# Side-chain substitutions at a nanobody–glutaredoxin interface

The target was a bacterial glutaredoxin, a member of a family of small thiol–disulfide oxidoreductases. The site addressed by the binder, a 114-residue nanobody (VHH), combined a helical surface with neighbouring strands and loops.

Target sequence: MSQALELYIMPGCPFCRKVLSYMERQGIEIPLRDITANPSDRSTLQNVGGKVQVPCLFIDGKPLYESDDIIAYLKAHA

Starting nanobody sequence: DVQLQESGGGLVQAGGSLRLSCAASGSISSFNVVGWWRQAPGKEREFVARIFSGGDIDLADSVKGRFTISIDSAENTLALQMNRLKPEDTAVYYCFAYNSREYWGQGTQVTVSS

The two are predicted to dock like this:
């Protein structure tokens, strides 16, 4: 079963760049939510994720923080 | 657009129970996340309980063992059974749903008296 994935990021975040670079190398395309560009995305990260911290991968709305954990998830499920 | 409507709030004595319901204009089971938040006067809104589409349930520590969250597919409602209520549970309770967008109800008042 496919899952709905969304990646919360901000410009200048080196951990976000780590995840994005991995995605690019693997050809993985996931909708991005830029919390600096979109105040509504920041609000959602707070309300649904539980804290304003990036990168954060929503997996069917369930938050997964930490760039290394996100990469491990993508490696196992992409 | 999805609309959420809470019901079941009211005044109850400490130690009592209430059951909140949330009716959705769309299928409640189609959301990635459904749940309940609450807000006491002068405080920030805080998480209470949620169900993820995979079936996992997450409860705030302050309500574990006292509150139960469930979906009634036949009624297309989200429910919050609140037992052993305490005065600190007094708040406006909001139904919440998420599916790429946040959806919030209007809120229902729960008041727990000593």
């Amino acid at each position: 079963m496919s899952q709905a994935l969304e990646l919360y990021i901000m410009p200048g975040c080196p951990f976000c760049r780590k995840v994005l670079s991995y995605m690019e190398r693997q050809g993985i395309e996931i909708p991005l939510r830029d919390i600096t560009a979109n105040p509504s995305d920041r609000s959602t990260l707070q309300n649904v994720g539980g804290k304003v911290q990036v990168p954060c991968l929503f997996i069917d709305g369930k938050p997964l923080y930490e760039s290394d954990d996100i990469i491990a998830y993508l490696k196992a499920h992409a | 657009d999805v609309q959420l409507q809470e019901s079941g709030g009211g005044l109850v004595q400490a130690g009592g129970s209430l059951r909140l319901s949330c009716a959705a204009s769309g299928s409640i089971s189609s959301f990635n996340v459904v749940g309940w938040w609450r807000q006491a006067p002068g405080k920030e809104r805080e998480f209470v309980a949620r169900i993820f589409s995979g079936g996992d349930i997450d409860l705030a520590d302050s309500v574990k063992g006292r509150f139960t969250i469930s979906i009634d597919s036949a009624e297309n409602t989200l429910a919050l059974q609140m037992n052993r209520l305490k005065p600190e549970d007094t708040a406006v309770y909001y139904c919440f749903a998420y599916n790429s967008r946040e959806y919030w109800g209007q809120g229902t008042q729960v008041t727990v008296s000593s």

On the target, the site comprised helical residues S43, T44, N47 and V48, strand residues E6, Y8, R33, F58, K62 and P63, and loop residues A4, D60 and G61. Numbering is sequential along each chain and follows no antibody scheme. Residues below belong to the binder unless assigned to the target.

Every structure and outcome reflects a computational prediction, not a laboratory measurement. Each mutant was built on, and compared with, the best design so far, termed the current lead.

## The central aromatics and the target's loop

F52→I in CDR2 with F96→I in CDR3, set against the starting design, gave a large predicted advantage to the starting design. F52 had rested against target G61 and K62, and F96 against target V48, but the mutant could not be placed with confidence. Isoleucine is hydrophobic but lacks a flat ring, so shape may have mattered at either position.

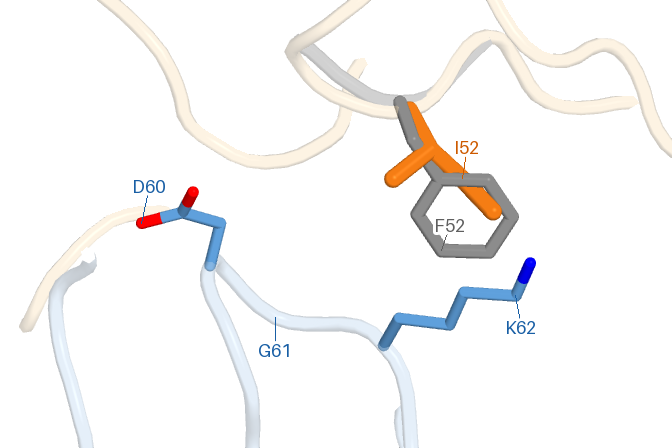
F52→I laid onto the earlier design's pose near target D60, G61 and K62, with the old side chain gray, the new one orange and target residues blue. In every panel, a dashed line is a polar contact in that particular model; the text counts only contacts that most of the models share.

The sequence containing S53→R in CDR2 and Y98→L in CDR3 was predicted to bind more loosely. S53 had only grazed target D60, whereas Y98 had hydrogen-bonded to target E6 and Y8 and lain against target T44, V48, F58 and G61. No reliable pose emerged. Leucine probably could not span helix and strands as the ring had, although the arginine may also have contributed.

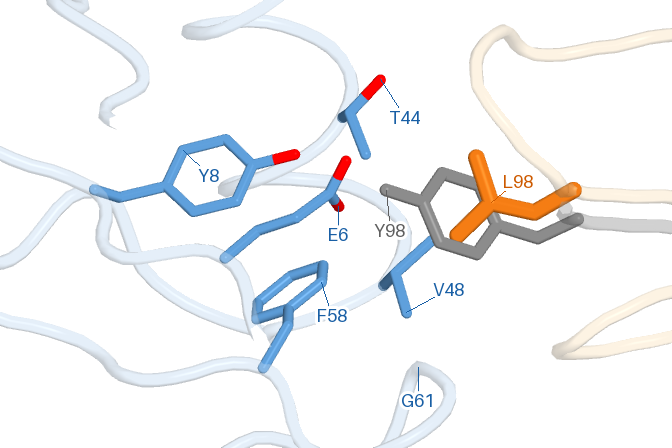
Y98→L among target E6, Y8, T44, V48, F58 and G61.

When the binder acquired V33→F in CDR1, the modelled complex became much less stable. Valine had touched target G61, and with phenylalanine the binding geometry was uncertain. The larger side chain was apparently hard to accommodate among the starting design's other residues.

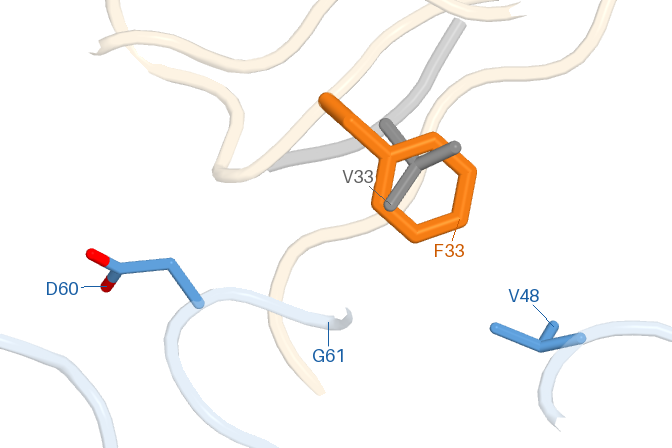
V33→F beside target V48, D60 and G61.

In the presence of V33→S and F52→E, predicted binding appeared greatly diminished. Both original residues had presented nonpolar surface to target G61, with F52 also reaching target K62, and the mutant had no dependable pose. Polar replacements may have covered this patch poorly, and glutamate would also bring a negative charge near target D60.

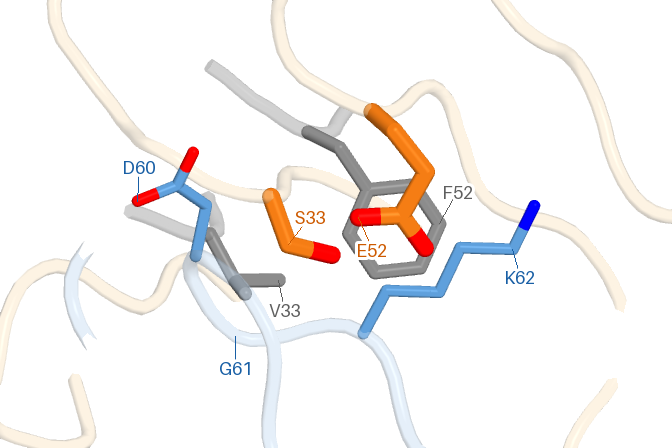
F52→E and V33→S near target D60, G61 and K62.

For the mutant combining N32→H in CDR1 with F96→W, binding was expected to be much stronger than the current lead's. H32 kept the asparagine's contact with target D60 and extended to target G61, while W96 stayed against target V48. Larger rings plausibly filled the interface better, although their contributions could not be separated. The gain came even though V33 lost contact with target G61, and E102 in CDR3 lost its hydrogen bond to the backbone of target T44. Both substitutions were carried forward.

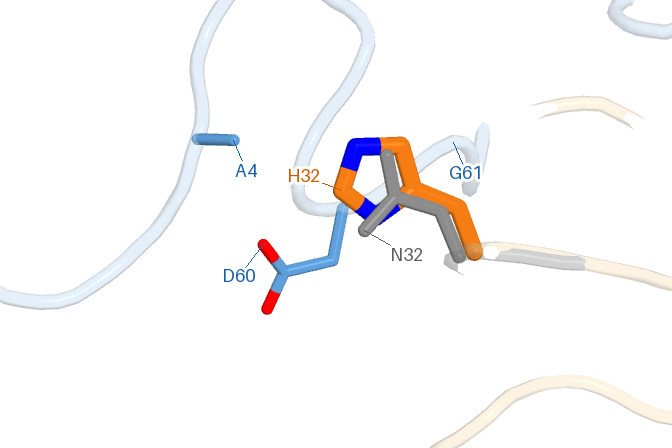
N32→H beside target A4, D60 and G61.

## CDR1 and CDR2 between target V48 and K62

For R50→Q with F52→A, both in CDR2, the prediction was sharply reduced binding. R50 had donated a hydrogen bond to the backbone of target V48, and F52 had lain along target K62. The mutant found no convincing orientation, perhaps because glutamine has a shorter reach than arginine and alanine offers little of a ring's surface.

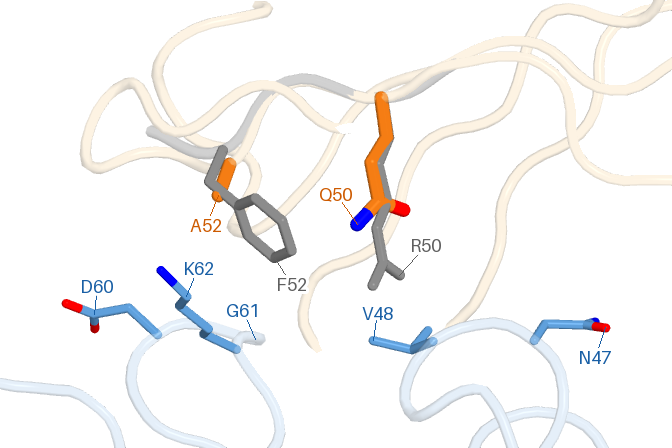
R50→Q and F52→A laid onto the earlier design's pose, with target N47, V48, D60, G61 and K62.

V33→F, now set against a lead containing H32 and W96, gave the predicted advantage to the mutant. Valine had scarcely reached target V48, whereas phenylalanine settled against it, a natural pairing of nonpolar groups. E102 also gained contact with target V48, while H32 left target G61 and Y98 lost its hydrogen bond to target Y8. F33 was retained. Since the same substitution had been strongly unfavourable earlier, its value evidently depended on H32, W96 or both.

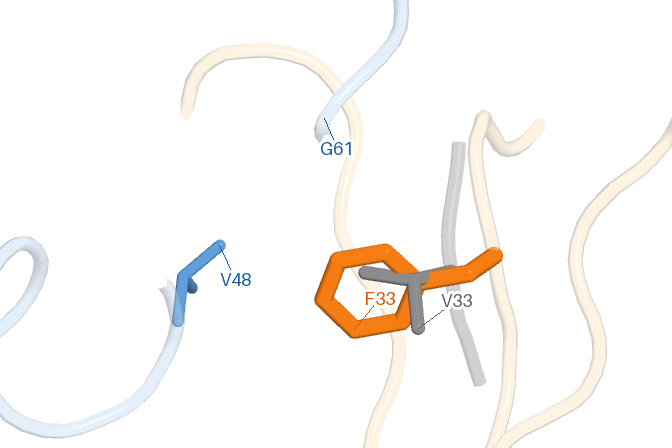
V33→F beside target V48 and G61.

The sequence containing F33→I and F52→Y was modelled as binding far more loosely. Y52 kept the contact with target K62, but I33 met target G61 instead of target V48. R50 lost its hydrogen bond to the backbone of target V48, E102 its contact with that residue, and W96 its contact with target N47. The losses clustered on the helix, suggesting that F33 had helped seat the binder there, although this pair did not isolate its effect.

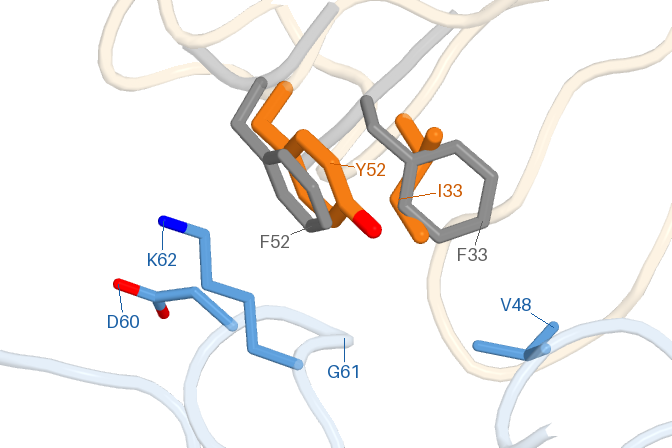
F52→Y and F33→I with target V48, D60, G61 and K62.

## CDR3 and the target's charged strand residues

With D56→E in CDR2 and Y98→F, the complex was predicted to be about as stable as before. E56 preserved the salt bridge to target K62, though without aspartate's close packing. F98 gave up the hydrogen bond to target E6 but still covered target T44, V48, F58 and G61. Meanwhile, S100 in CDR3 formed a hydrogen bond to target E6, and H32 regained target G61. The tyrosine hydroxyl thus seemed dispensable here, possibly through compensation. Neither substitution was adopted.

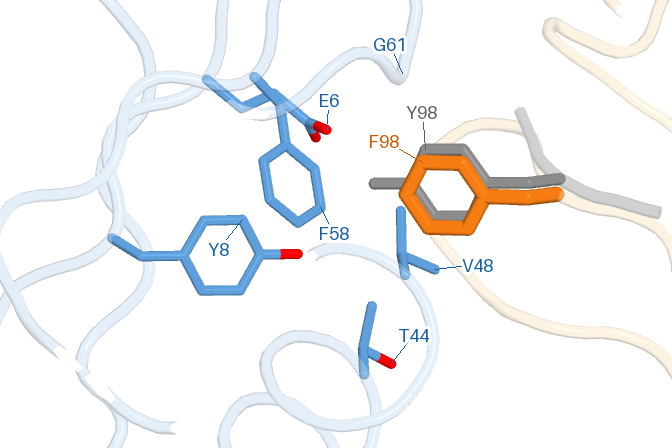
Y98→F among target E6, Y8, T44, V48, F58 and G61.

In the presence of D56→G and S100→H, computed binding appeared diminished. Glycine made no persistent contact, forfeiting both the salt bridge and the packing with target K62. Serine had only brushed target E6 and R33, whereas H100 formed a hydrogen bond through its backbone to target R33. Loss of the charge pair probably outweighed that addition.

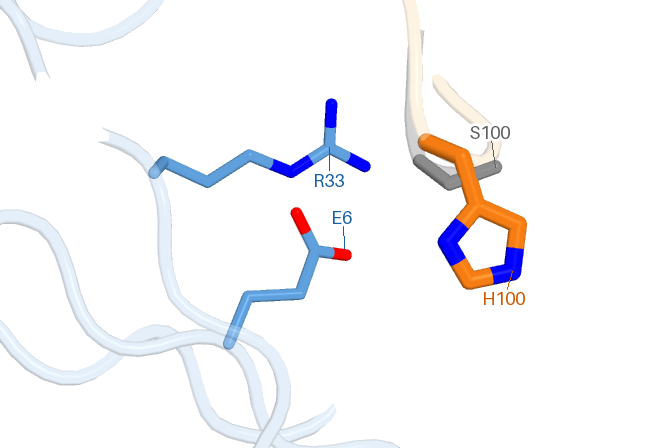
S100→H near target E6 and R33.

For the S100→K mutant, binding was expected to be on par with that of the current lead, which was kept. K100 made the same backbone hydrogen bond to target R33, an interaction that does not involve the lysine side chain. An added bond was therefore no guarantee of improvement, and this tolerance pointed tentatively to D56→G as the liability in the preceding mutant.

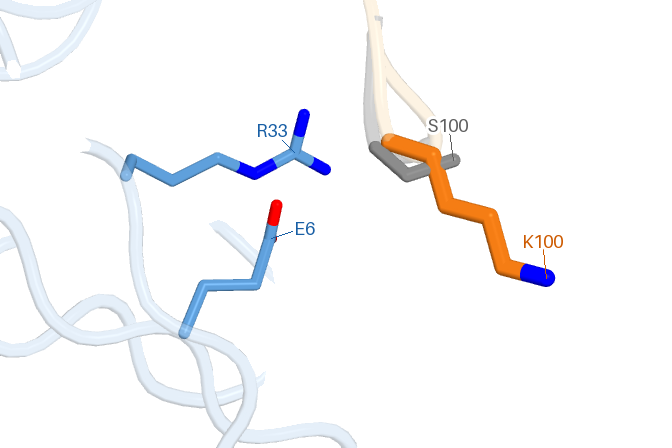
S100→K near target E6 and R33.

For F33→H with Y98→W, the prediction was a large reduction in binding. F33 had adjoined target V48, and Y98 had linked target E6 with the surface around target V48 and F58, but the mutant's placement was unresolved. Aromatic character alone seemed insufficient: histidine may have been too polar, or tryptophan too bulky.

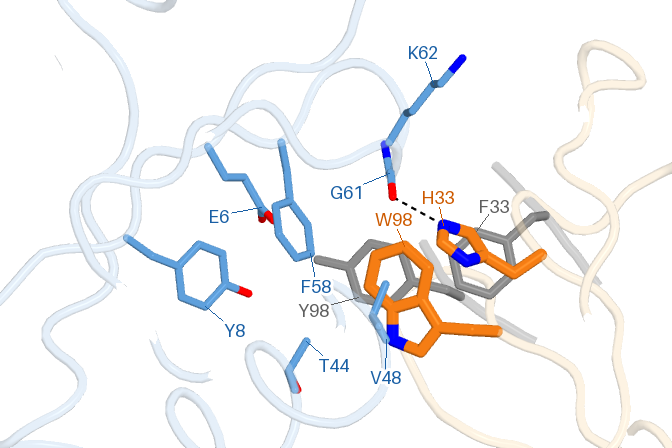
Y98→W and F33→H with target E6, Y8, T44, V48, F58, G61 and K62.

## The CDR2 edge and the helical face

F52→Y with S100→G, compared with the current lead, gave the predicted advantage to the mutant. Y52 lay against target K62 as phenylalanine had, and G100 remained at the fringe of target E6 and R33, so the contacts did not explain the gain. Glycine may have eased the conformation of CDR3, or the hydroxyl may have suited the polar surroundings of the lysine. Both substitutions were carried forward, and the result made F33→I the likelier liability in the earlier tyrosine mutant.

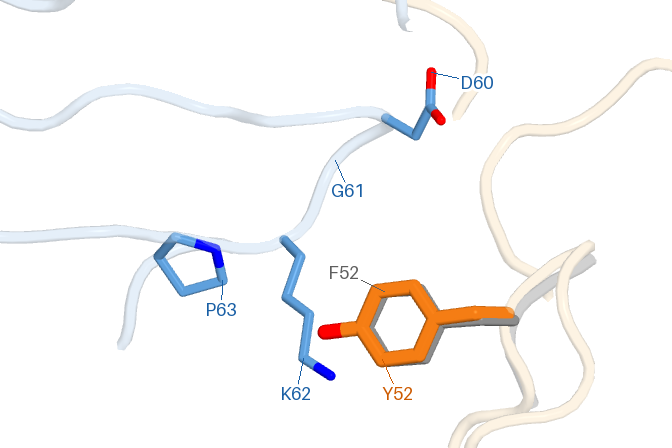
F52→Y beside target D60, G61, K62 and P63.

The sequence containing Y52→W and D56→Y was predicted to bind much more loosely. Both original residues had engaged target K62, one through its ring and the other through its charge, and no trustworthy pose remained. The substitutions removed the lysine's acidic partner and may also have crowded it with bulky rings.

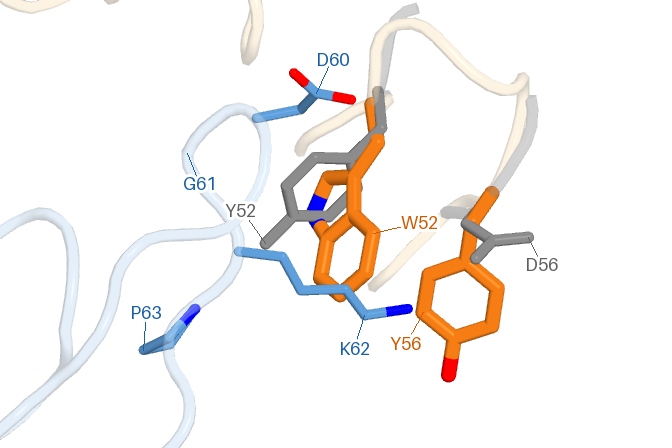
Y52→W and D56→Y laid onto the earlier design's pose, with target D60, G61, K62 and P63.

Once the binder acquired F33→A and the reversion G100→S, the modelled complex was far less stable. In the current lead, F33 had spanned target V48 and G61, but neither new residue held a lasting contact. R50 switched its hydrogen bond from the backbone of target V48 to that of target N47, Y98 lost target G61, and E102 lost target V48. H32 gained a hydrogen bond to the backbone of target D60 and contact with target G61, which did not make up the deficit. The resemblance to the isoleucine mutant again suggested that F33 organized its neighbours, although the reversion may have shared responsibility.

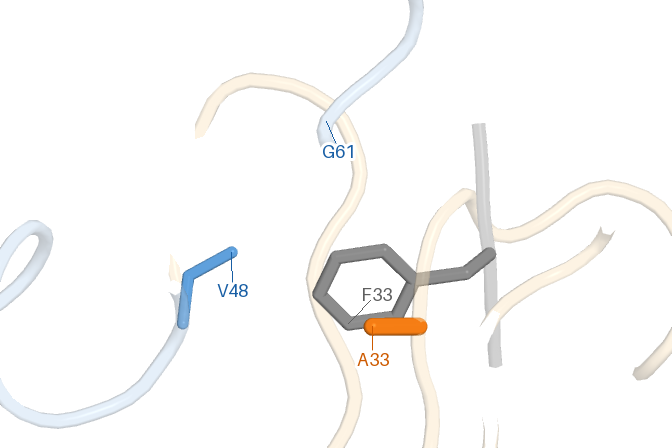
F33→A beside target V48 and G61.

In the presence of Y52→R and E102→S, predicted binding appeared severely diminished. E102 had hydrogen-bonded to target T44 and N47 while lying against both and against target V48, and Y52 had flanked target K62. The mutant could not be positioned reliably. Serine was probably too short to reproduce the helical contacts, and arginine may have been repelled by the lysine.

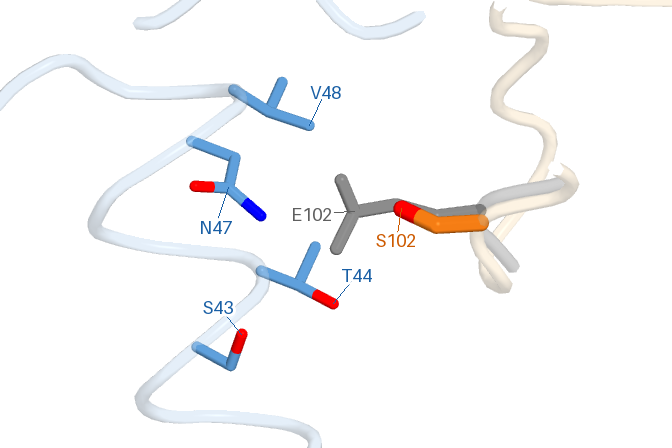
E102→S laid onto the earlier design's pose, with target S43, T44, N47 and V48.

For the mutant carrying Y52→W alone, binding was expected to be weaker than the current lead's. Tryptophan kept the contact with target K62 and added target G61, but F33 lost its own contact with that glycine. The larger ring therefore seemed to compete with a neighbour for the same surface. The penalty was smaller than when D56→Y accompanied it, supporting a role for the salt bridge.

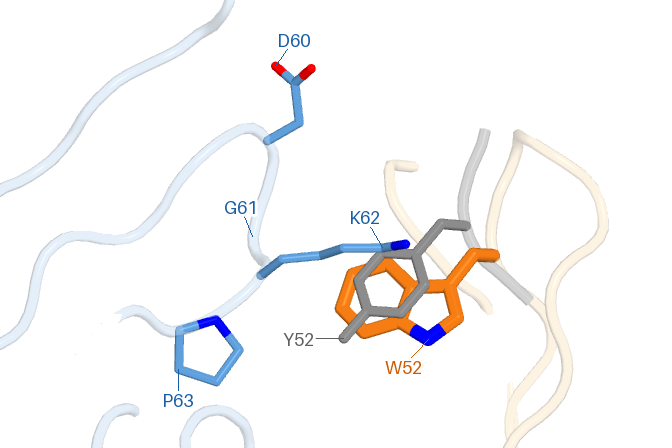
Y52→W beside target D60, G61, K62 and P63.

## The assembled interface

The best design overall carried N32→H, V33→F, F52→Y, F96→W and S100→G. Its interface was modelled with confidence, and its predicted binding was far better than that of the starting nanobody.

Final nanobody sequence: DVQLQESGGGLVQAGGSLRLSCAASGSISSFHFVGWWRQAPGKEREFVARIYSGGDIDLADSVKGRFTISIDSAENTLALQMNRLKPEDTAVYYCWAYNGREYWGQGTQVTVSS

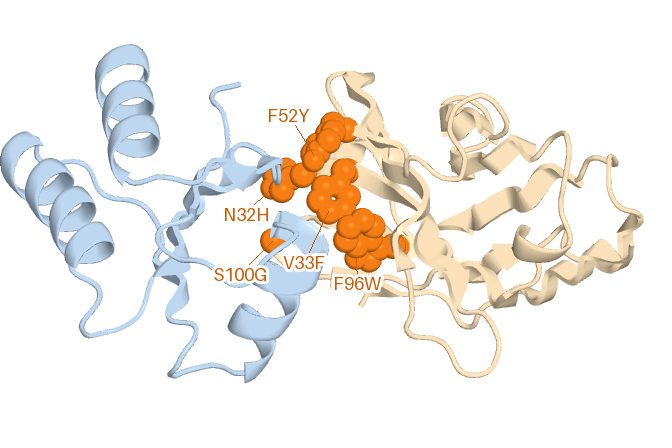
The whole final complex, with the target pale blue, the binder pale orange and side chains that differ from the start as orange spheres.

The predictions favoured an aromatic cluster around target V48, formed by F33, W96 and Y98, with H32 against target D60. H32 and W96 were supported only as a pair, and F33 helped only after they were present. Position 98 appeared to need a six-membered ring across target T44, V48, F58 and G61, with or without a hydroxyl. Target K62 was best served by tyrosine or phenylalanine at position 52 and an acidic residue at position 56. Along the helix, the favoured designs retained long polar side chains, R50 reaching the backbone of target V48 and E102 bonding to target T44 and N47, although neither was varied alone. Framework residue W37, never varied, also touched target N47. Peripheral position 100 accepted serine, lysine or glycine.

The predictions disfavoured designs that replaced the rings at positions 52, 96 or 98 with non-aromatic residues, exchanged an established F33 for something smaller or more polar, removed the charge at position 56, or shortened R50 or E102. Most of that evidence came from paired substitutions. Greater bulk was not favoured in itself: tryptophan featured in a large gain at position 96, but only in losses at positions 52 and 98.